How can a small protein hold on to a surface that mixes greasy side chains, exposed backbone and positively charged arginines? Nonpolar groups favor burial, while polar groups that give up water need new partners. That is the problem posed by this site on the target, a Desulfobulbaceae protein annotated as "Protein required for attachment to host cells", of which the sequence below may be one domain.

Target: MNIYLYAVNDTPRVEKLAASIGPIAGAQVIRLGEDFTFDRCHNRGMRNDDIFVLVLDGVAELKRFLNNKELLADFRLVILLADNSQQMAVQAHALMPRFISHLDRDIDEIICVFERMIRFCGRSER

Starting binder: QKLLINALNGIALELEADVIVSFAMDDNGKLYVSVFLELDDEEIDFYFTYDINTGDVEESFPGLSEKQQKKVRKLIKKIIPEILEYIRNQ

The predicted pose of the binder on its target:
């Protein structure tokens, strides 16, 4: 299982998030940046049980993903919003994510949600 | 253990292991709610909106069987009051 972490801005918060998620999954966290294109999803071998994490800074970036949401429909989608606006949060629900939160939320709470999402899939293996 | 709810716009409910709830409200009082849970050993995603002024619910159940939809509709009835209680206490 891979975790794809999209973030245009490589902030210390994003780096801390990436470092905290990897050990949970026992999987590689793959960083995607500004050069990400939707046709690369197939070329990178992305799978249905993979997690796609979107760190979104604004409405223009969100609209790019909304315009291509069919290409994301097969992934376990998590959205973390750097913009704290109510309008951004409302519009992000149209991507049908498993979880939406603000990026500045207590990181332990965010990690707890990732642990539960990953452990749902892994319960039968224990 | 208590129900796991994660909310946007400063809303948080106590977490229970098997249900994750994310929601936001627009300026017109319409709630947008995303739910993830394990139901009968299966991972389920569903979505609904709730208008706090009219009581209208709009549901989206991608890939859910009719049996699953019945269970989810019962769960929605439990989720809505918990969200409203959180909002009222803000």
């Amino acid at each position: 299982m891979n975790i794809y972490l999209y973030a245009v801005n490589d902030t210390p918060r994003v780096e801390k998030l990436a470092a905290s998620i990897g050990p949970i999954a026992g999987a590689q966290v793959i960083r995607l940046g500004e050069d990400f294109t939707f046709d690369r999803c197939h070329n990178r071998g992305m799978r249905n049980d993979d997690i796609f994490v979107l760190v979104l800074d604004g409405v223009a970036e969100l609209k790019r993903f909304l315009n291509n949401k069919e290409l994301l429909a097969d992934f376990r989608l998590v959205i973390l919003l750097a913009d704290n606006s109510q309008q951004m949060a409302v519009q992000a629900h149209a991507l049908m994510p498993r979880f939406i939160s603000h990026l500045d939320r207590d990181i332990d709470e965010i990690i707890c949600v990732f642990e539960r999402m990953i452990r749902f899939c892994g319960r039968s293996e224990r | 253990q208590k129900l796991l709810i994660n909310a946007l716009n400063g809303i948080a409910l106590e977490l229970e292991a098997d249900v994750i709830v994310s929601f936001a409200m627009d300026d017109n009082g319409k709630l947008y709610v995303s739910v993830f849970l394990e139901l009968d050993d299966e991972e389920i995603d569903f979505y609904f909106t709730y208008d706090i002024n009219t009581g209208d619910v709009e549901e989206s159940f991608p890939g859910l069987s009719e049996k699953q939809q019945k269970k989810v509709r019962k769960l929605i009835k439990k989720i809505i009051p918990e969200i409203l209680e959180y909002i009222r206490n803000q």

All structures and binding effects described here come from computation, not experiment. The 90-residue binder faces the target with three strands and nearby loops. Each design mutates the incumbent, the best binder so far.

## Design 1: L13N

What happens when a loop leucine becomes a polar asparagine?

Prediction: L13N outperforms the starting binder in silico and becomes the incumbent. Neither side chain keeps a lasting contact with the target, so the interface does not explain the gain.

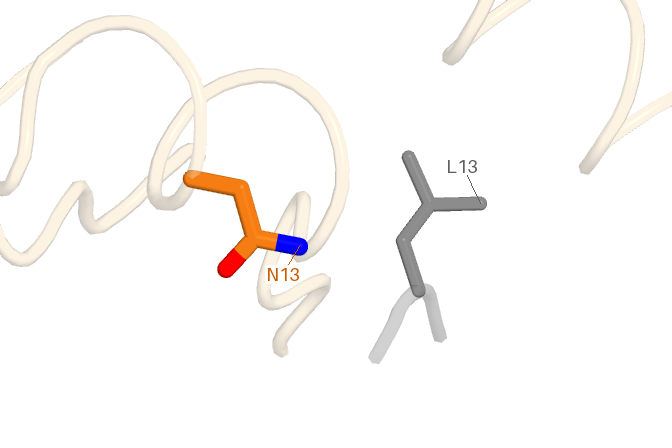
The binder's L13N, with no target residue near enough to draw; close-ups show old side chains in gray, new ones in orange and target residues in blue. The close-ups each come from a single predicted structure, whose polar contacts are dashed; the text counts only contacts that most of the models share.

## Design 2: Q1E, A24M, M25F

What do an acid at the N-terminus and two larger side chains on strand 1 do?

Prediction: Affinity is expected to fall sharply, and the incumbent stays. No reliable binding mode emerges. Previously, Q1 grazed target Q86, M25 hydrogen-bonded to it through the backbone, and A24 nestled against target A89 and V90. Methionine may crowd that spot, but the mutations cannot be separated.

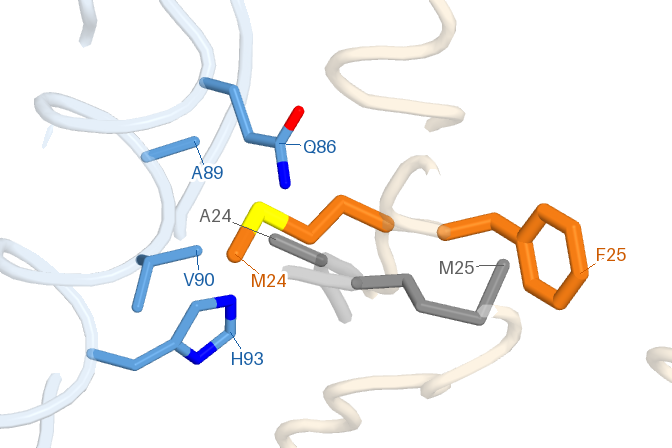
A24M and M25F with target Q86, A89, V90 and H93.

## Design 3: D26E, E43R, Y47L

Suppose strand 1 gets a longer acid, while strand 3 reverses a charge and trades tyrosine for leucine?

Prediction: The combination is computed to be strongly unfavorable and is dropped. Its placement on the target is uncertain. D26 only brushed the target, but E43 formed a salt bridge with target R98, and Y47 hydrogen-bonded to the backbone of target M96. Charge repulsion and the missing hydroxyl are both plausible causes.

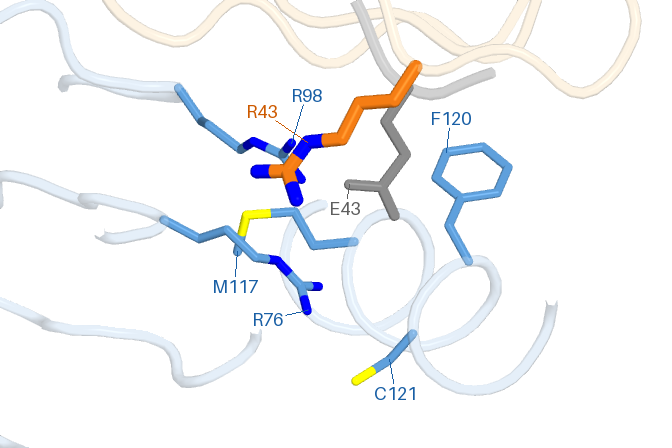
E43R, overlaid on the earlier pose, with target R76, R98, M117, F120 and C121.

## Design 4: S34N

How does an amide compare with a hydroxyl on strand 2?

Prediction: Predicted affinity falls, so serine stays. S34 hydrogen-bonds to target H93. Asparagine does too, adding packing and a bond to that residue's backbone. However, binder A24 loses target V90, and binder Y47 loses its bond to target M96. The local gain seems to cost the neighbors their fit.

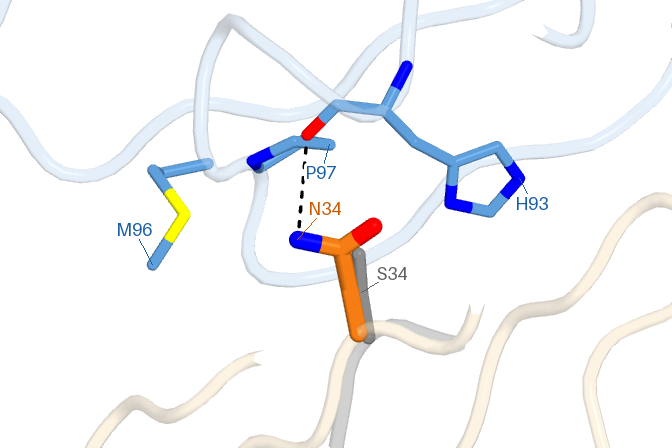
S34N with target H93, M96 and P97.

## Design 5: I5S, V35A

What follows from shrinking a loop residue and a strand 2 residue?

Prediction: The pair is expected to enhance affinity, and both mutations carry forward. I5 skimmed target S101 and R105, whereas S5 hydrogen-bonds to target H102. Position 35 has no persistent contact in either form. The binder shifts, bringing its F36 against target V113 and R116. This added packing may contribute, though neither mutation can be credited alone.

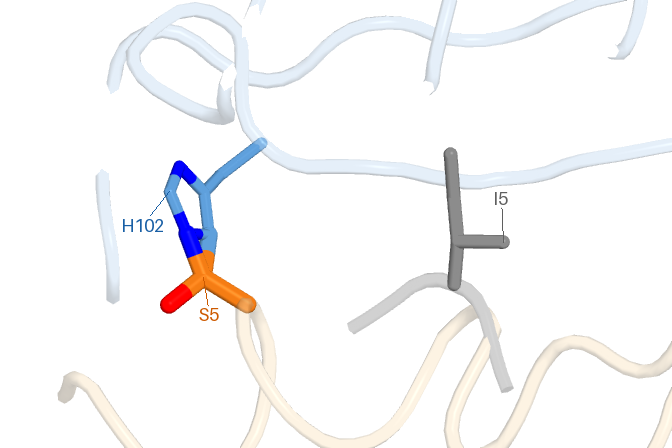
I5S with target H102, the old binder overlaid on the new pose.

## Design 6: E16V, A24S, V33T

What if a loop acid becomes valine while strands 1 and 2 each gain a hydroxyl?

Prediction: Computed affinity is essentially unchanged, and the incumbent remains. S24 keeps alanine's packing against target A89 and V90 and adds a hydrogen bond to target H93. Positions 16 and 33 make little or no contact. As the binder shifts, its D45 settles against target R98 but its F36 leaves target R116, so gains and losses may cancel.

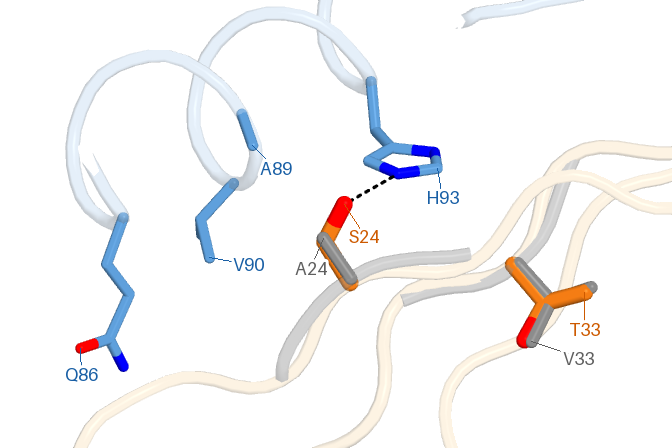
A24S and V33T with target Q86, A89, V90 and H93.

## Design 7: L8F, N9L, L37Q

How does the binder respond to a more hydrophobic loop and a more polar strand 2?

Prediction: This design badly underperforms in silico and is set aside. It yields no dependable pose. The original residues made only glancing contacts, L8 and N9 around target R105 and L37 with target R116, which do not explain so large a loss.

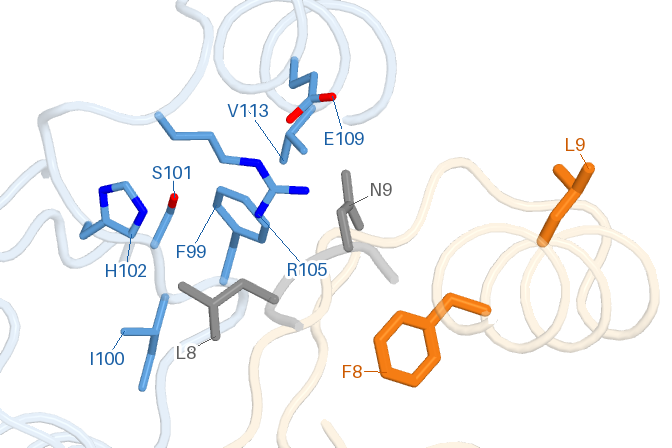
N9L and L8F, overlaid on the earlier pose, with target F99, I100, S101, H102, R105, E109 and V113.

## Design 8: Q1R, L8Y, D27L

What comes of putting arginine, tyrosine and leucine into the loops?

Prediction: Together they are expected neither to help nor to hurt, and none is kept. R1 gives up glutamine's backbone hydrogen bond with target N84 and its packing against target Q86. Positions 8 and 27 remain marginal. The N-terminal contacts appear dispensable in this combination.

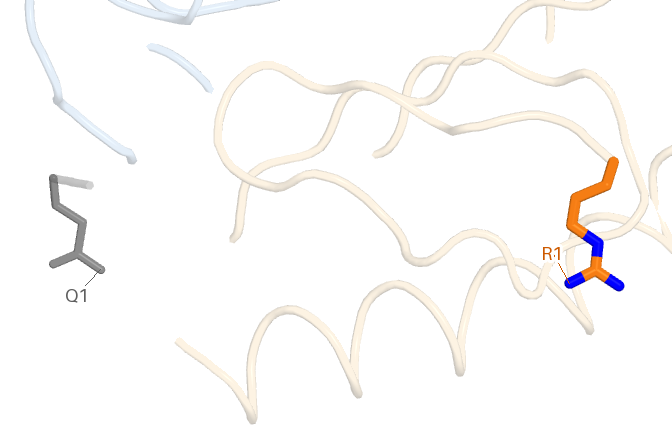
Q1R, the old binder overlaid on the new pose, with no target residue near enough to draw.

## Design 9: A24K

What does a long, charged side chain do on strand 1?

Prediction: Predicted affinity falls steeply, so alanine stays. Lysine lies against target Q86 and A89 instead of A89 and V90, and binder D26 also loses V90. Binder S34 gains a bond to the backbone of target P97, apparently too little to compensate. This nonpolar helix face probably offers little room for lysine.

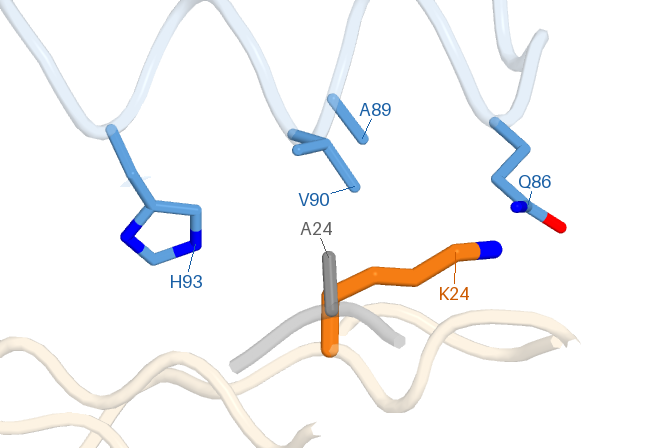
A24K with target Q86, A89, V90 and H93.

## Design 10: G10P, A24S, D45G

What if serine returns to position 24, alongside a loop proline and a strand 3 glycine?

Prediction: The combination is computed to be favorable and becomes the incumbent. S24 again adds a hydrogen bond to target H93 while preserving alanine's packing. G45 surrenders aspartate's salt bridge to target R98, and position 10 stays out of steady contact.

Elsewhere, binder D27 bonds to target Q86, binder S34 meets target P97, and binder E43 moves its packing from target R98 to R76, while binder D26 loses target V90. No single mutation earns the credit, especially since A24S also appeared in a neutral design.

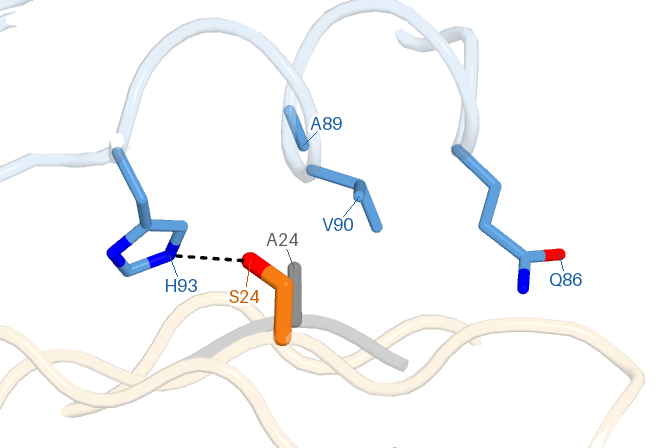
A24S with target Q86, A89, V90 and H93.

## Design 11: F36Y

What difference does a hydroxyl make on this strand 2 ring?

Prediction: F36Y is expected to reduce affinity greatly and is not kept. Phenylalanine rests against target R98, V113, R116 and M117, but tyrosine retains only R98 and M117. Binder D27 also loses its bond to target Q86. The hydroxyl may fit poorly among these nonpolar side chains and arginine stems.

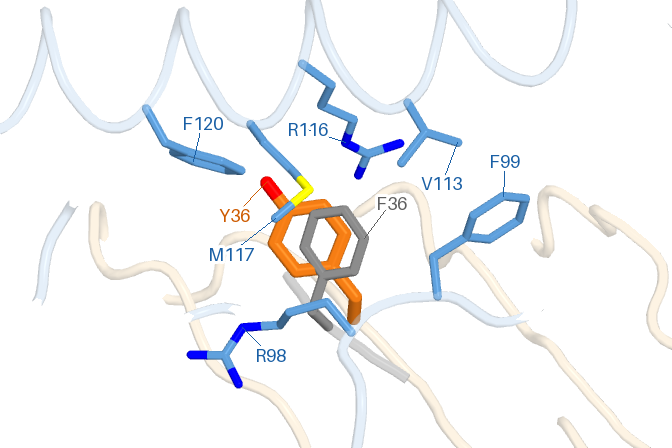
F36Y with target R98, F99, V113, R116, M117 and F120.

## Design 12: S5T

And an extra methyl group on the loop serine?

Prediction: Modelled affinity holds about level, so serine remains. In the incumbent, the backbone of S5 bonds to target R105, whereas T5 leans against target Q86. Binder N6 also loses its bond to R105. The loop seems to have comparable alternative arrangements.

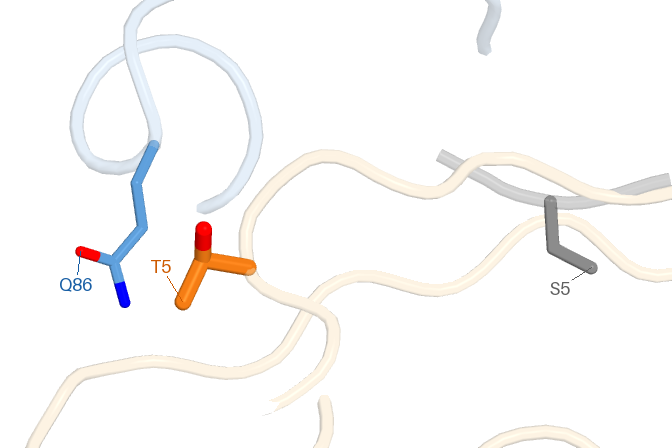
S5T with target Q86, the old binder overlaid on the new pose.

## Design 13: F36V

How does a compact, branched side chain compare with the strand 2 ring?

Prediction: Valine is computed to be highly unfavorable, and phenylalanine stays. V36 touches target R98 but misses V113, R116 and M117, and binder N6 loses its bond to target R105. Valine is nonpolar but probably too short to span the patch.

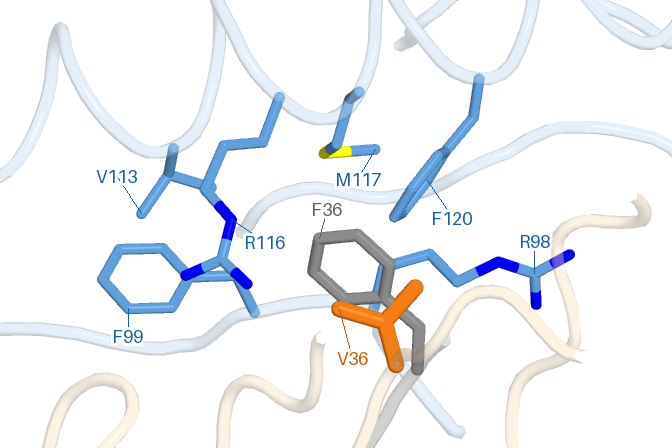
F36V with target R98, F99, V113, R116, M117 and F120.

## Design 14: L15R, V33A

What happens with arginine in a loop and alanine on strand 2?

Prediction: The pair is expected to hurt considerably and is discarded. Position 15 has no stable target contact, and V33 merely grazed target H93. Yet the binder shifts: its S22 loses both packing and a hydrogen bond with target I100, and its N6 releases target R105. The replaced residues may support the interface indirectly, through the binder's fold.

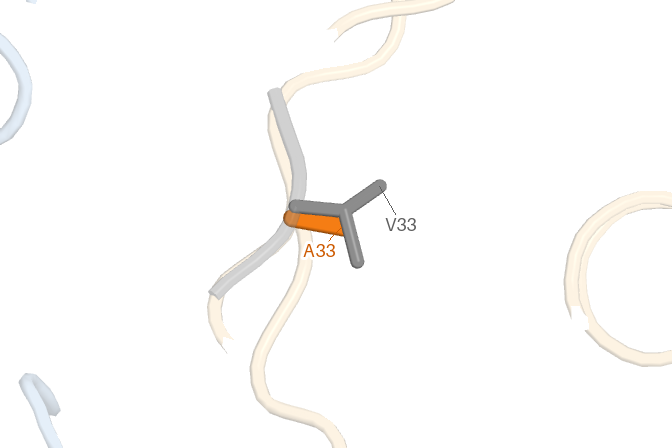
V33A, the old binder overlaid on the new pose, with no target residue near enough to draw.

## Design 15: F36M

What about a long, flexible, nonpolar side chain at position 36?

Prediction: Methionine underperforms phenylalanine by a wide margin in silico, leaving the incumbent in place. Like tyrosine, it keeps target R98 and M117 but loses V113 and R116. Taken together, the three replacements suggest that this patch needs a flat, wholly nonpolar ring.

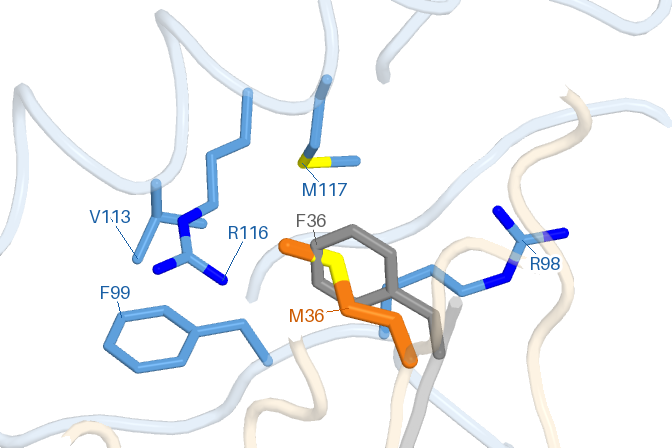
F36M with target R98, F99, V113, R116 and M117.

## Design 16: D18H, E43F, Y47R

Suppose two acids become rings and the strand 3 tyrosine becomes arginine?

Prediction: Predicted affinity plunges, and nothing carries forward. No trustworthy complex is found. The backbone of D18 had bonded to target R116, E43 had paired with target R76 and R98, and Y47 had covered target M96 and P97. Removing acids and adding a cation probably suits this arginine-rich surface poorly, though individual effects are unresolved.

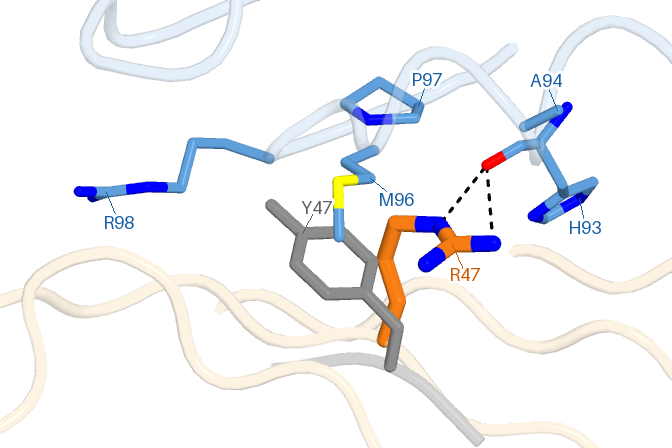
Y47R with target H93, A94, M96, P97 and R98.

## Design 17: S22I, E38Y, E43W

What does a larger, more hydrophobic residue on each strand bring?

Prediction: These mutations are expected to reduce affinity severely, so the incumbent stands. The binder has no well-defined placement. E38 lacked a steady partner, but isoleucine cannot reproduce the side-chain hydrogen bond from S22 to the backbone of target I100, nor tryptophan the salt bridges of E43. Either loss could matter.

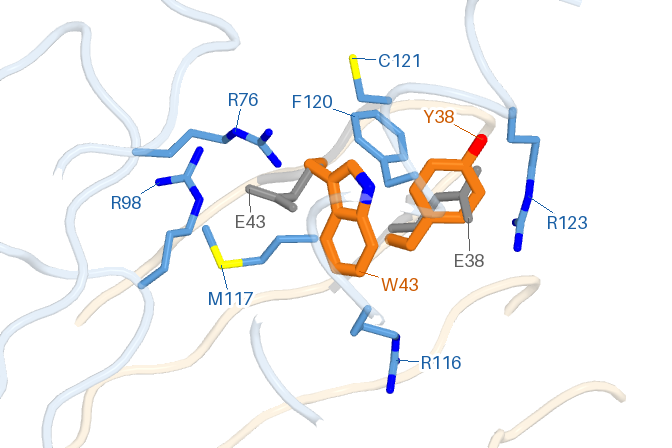
E43W and E38Y, overlaid on the earlier pose, with target R76, R98, R116, M117, F120, C121 and R123.

## Design 18: S24H

How does a polar ring fare at position 24?

Prediction: Histidine is computed to be very unfavorable, and serine is retained. No credible pose results. Serine fits against target A89 and V90 while bonding to target H93. As with lysine, and possibly methionine, excess size is the likely problem.

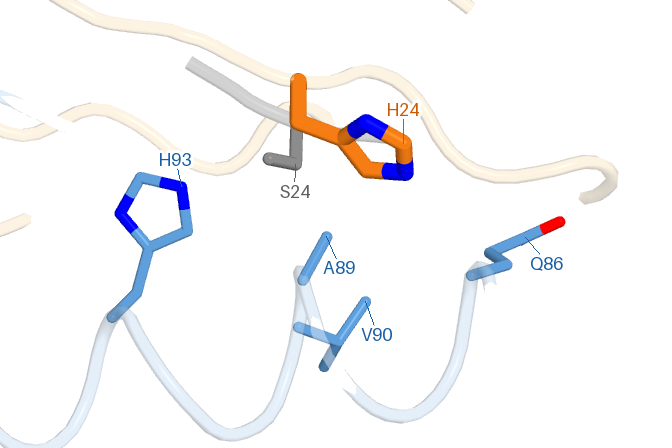
S24H with target Q86, A89, V90 and H93.

## What the target wants

Design 10 is the overall best, carrying I5S, G10P, L13N, A24S, V35A and D45G. It far outperforms the starting binder in silico, and its interface is modelled with confidence.

Final binder: QKLLSNALNPIANELEADVIVSFSMDDNGKLYVSAFLELDDEEIGFYFTYDINTGDVEESFPGLSEKQQKKVRKLIKKIIPEILEYIRNQ

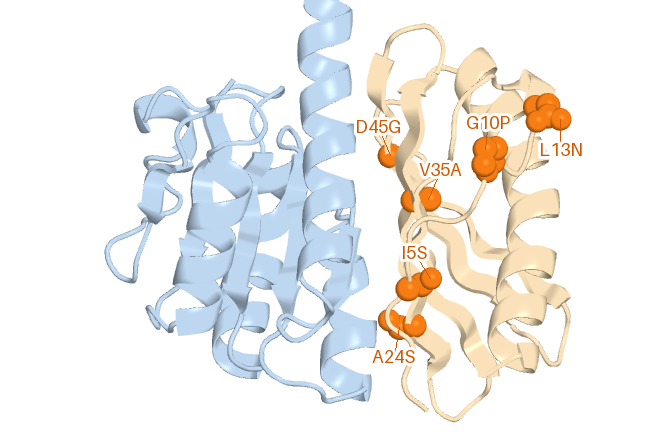
The final complex, with the target in pale blue, the binder in pale orange and side chains that differ from the start as orange spheres.

The predictions most clearly favor phenylalanine at binder position 36, against target R98, V113, R116 and M117. They also favor small residues facing the target's A89, V90 and H93: serine or alanine at position 24, and serine over asparagine at 34.

With less certainty, because these positions changed only in groups, they favor serine at 22 for the backbone of target I100, glutamate at 43 for target R76 and R98, and tyrosine at 47 for target M96 and P97. The binder's N-terminal loop appears more adaptable, accepting serine or threonine at 5.

The predictions argue against bulk at 24, against tyrosine, valine or methionine at 36, and against stripping the acid that faces the target's R76 and R98. They also caution against treating residues like L15 and V33 as free to change simply because they make little contact with the target.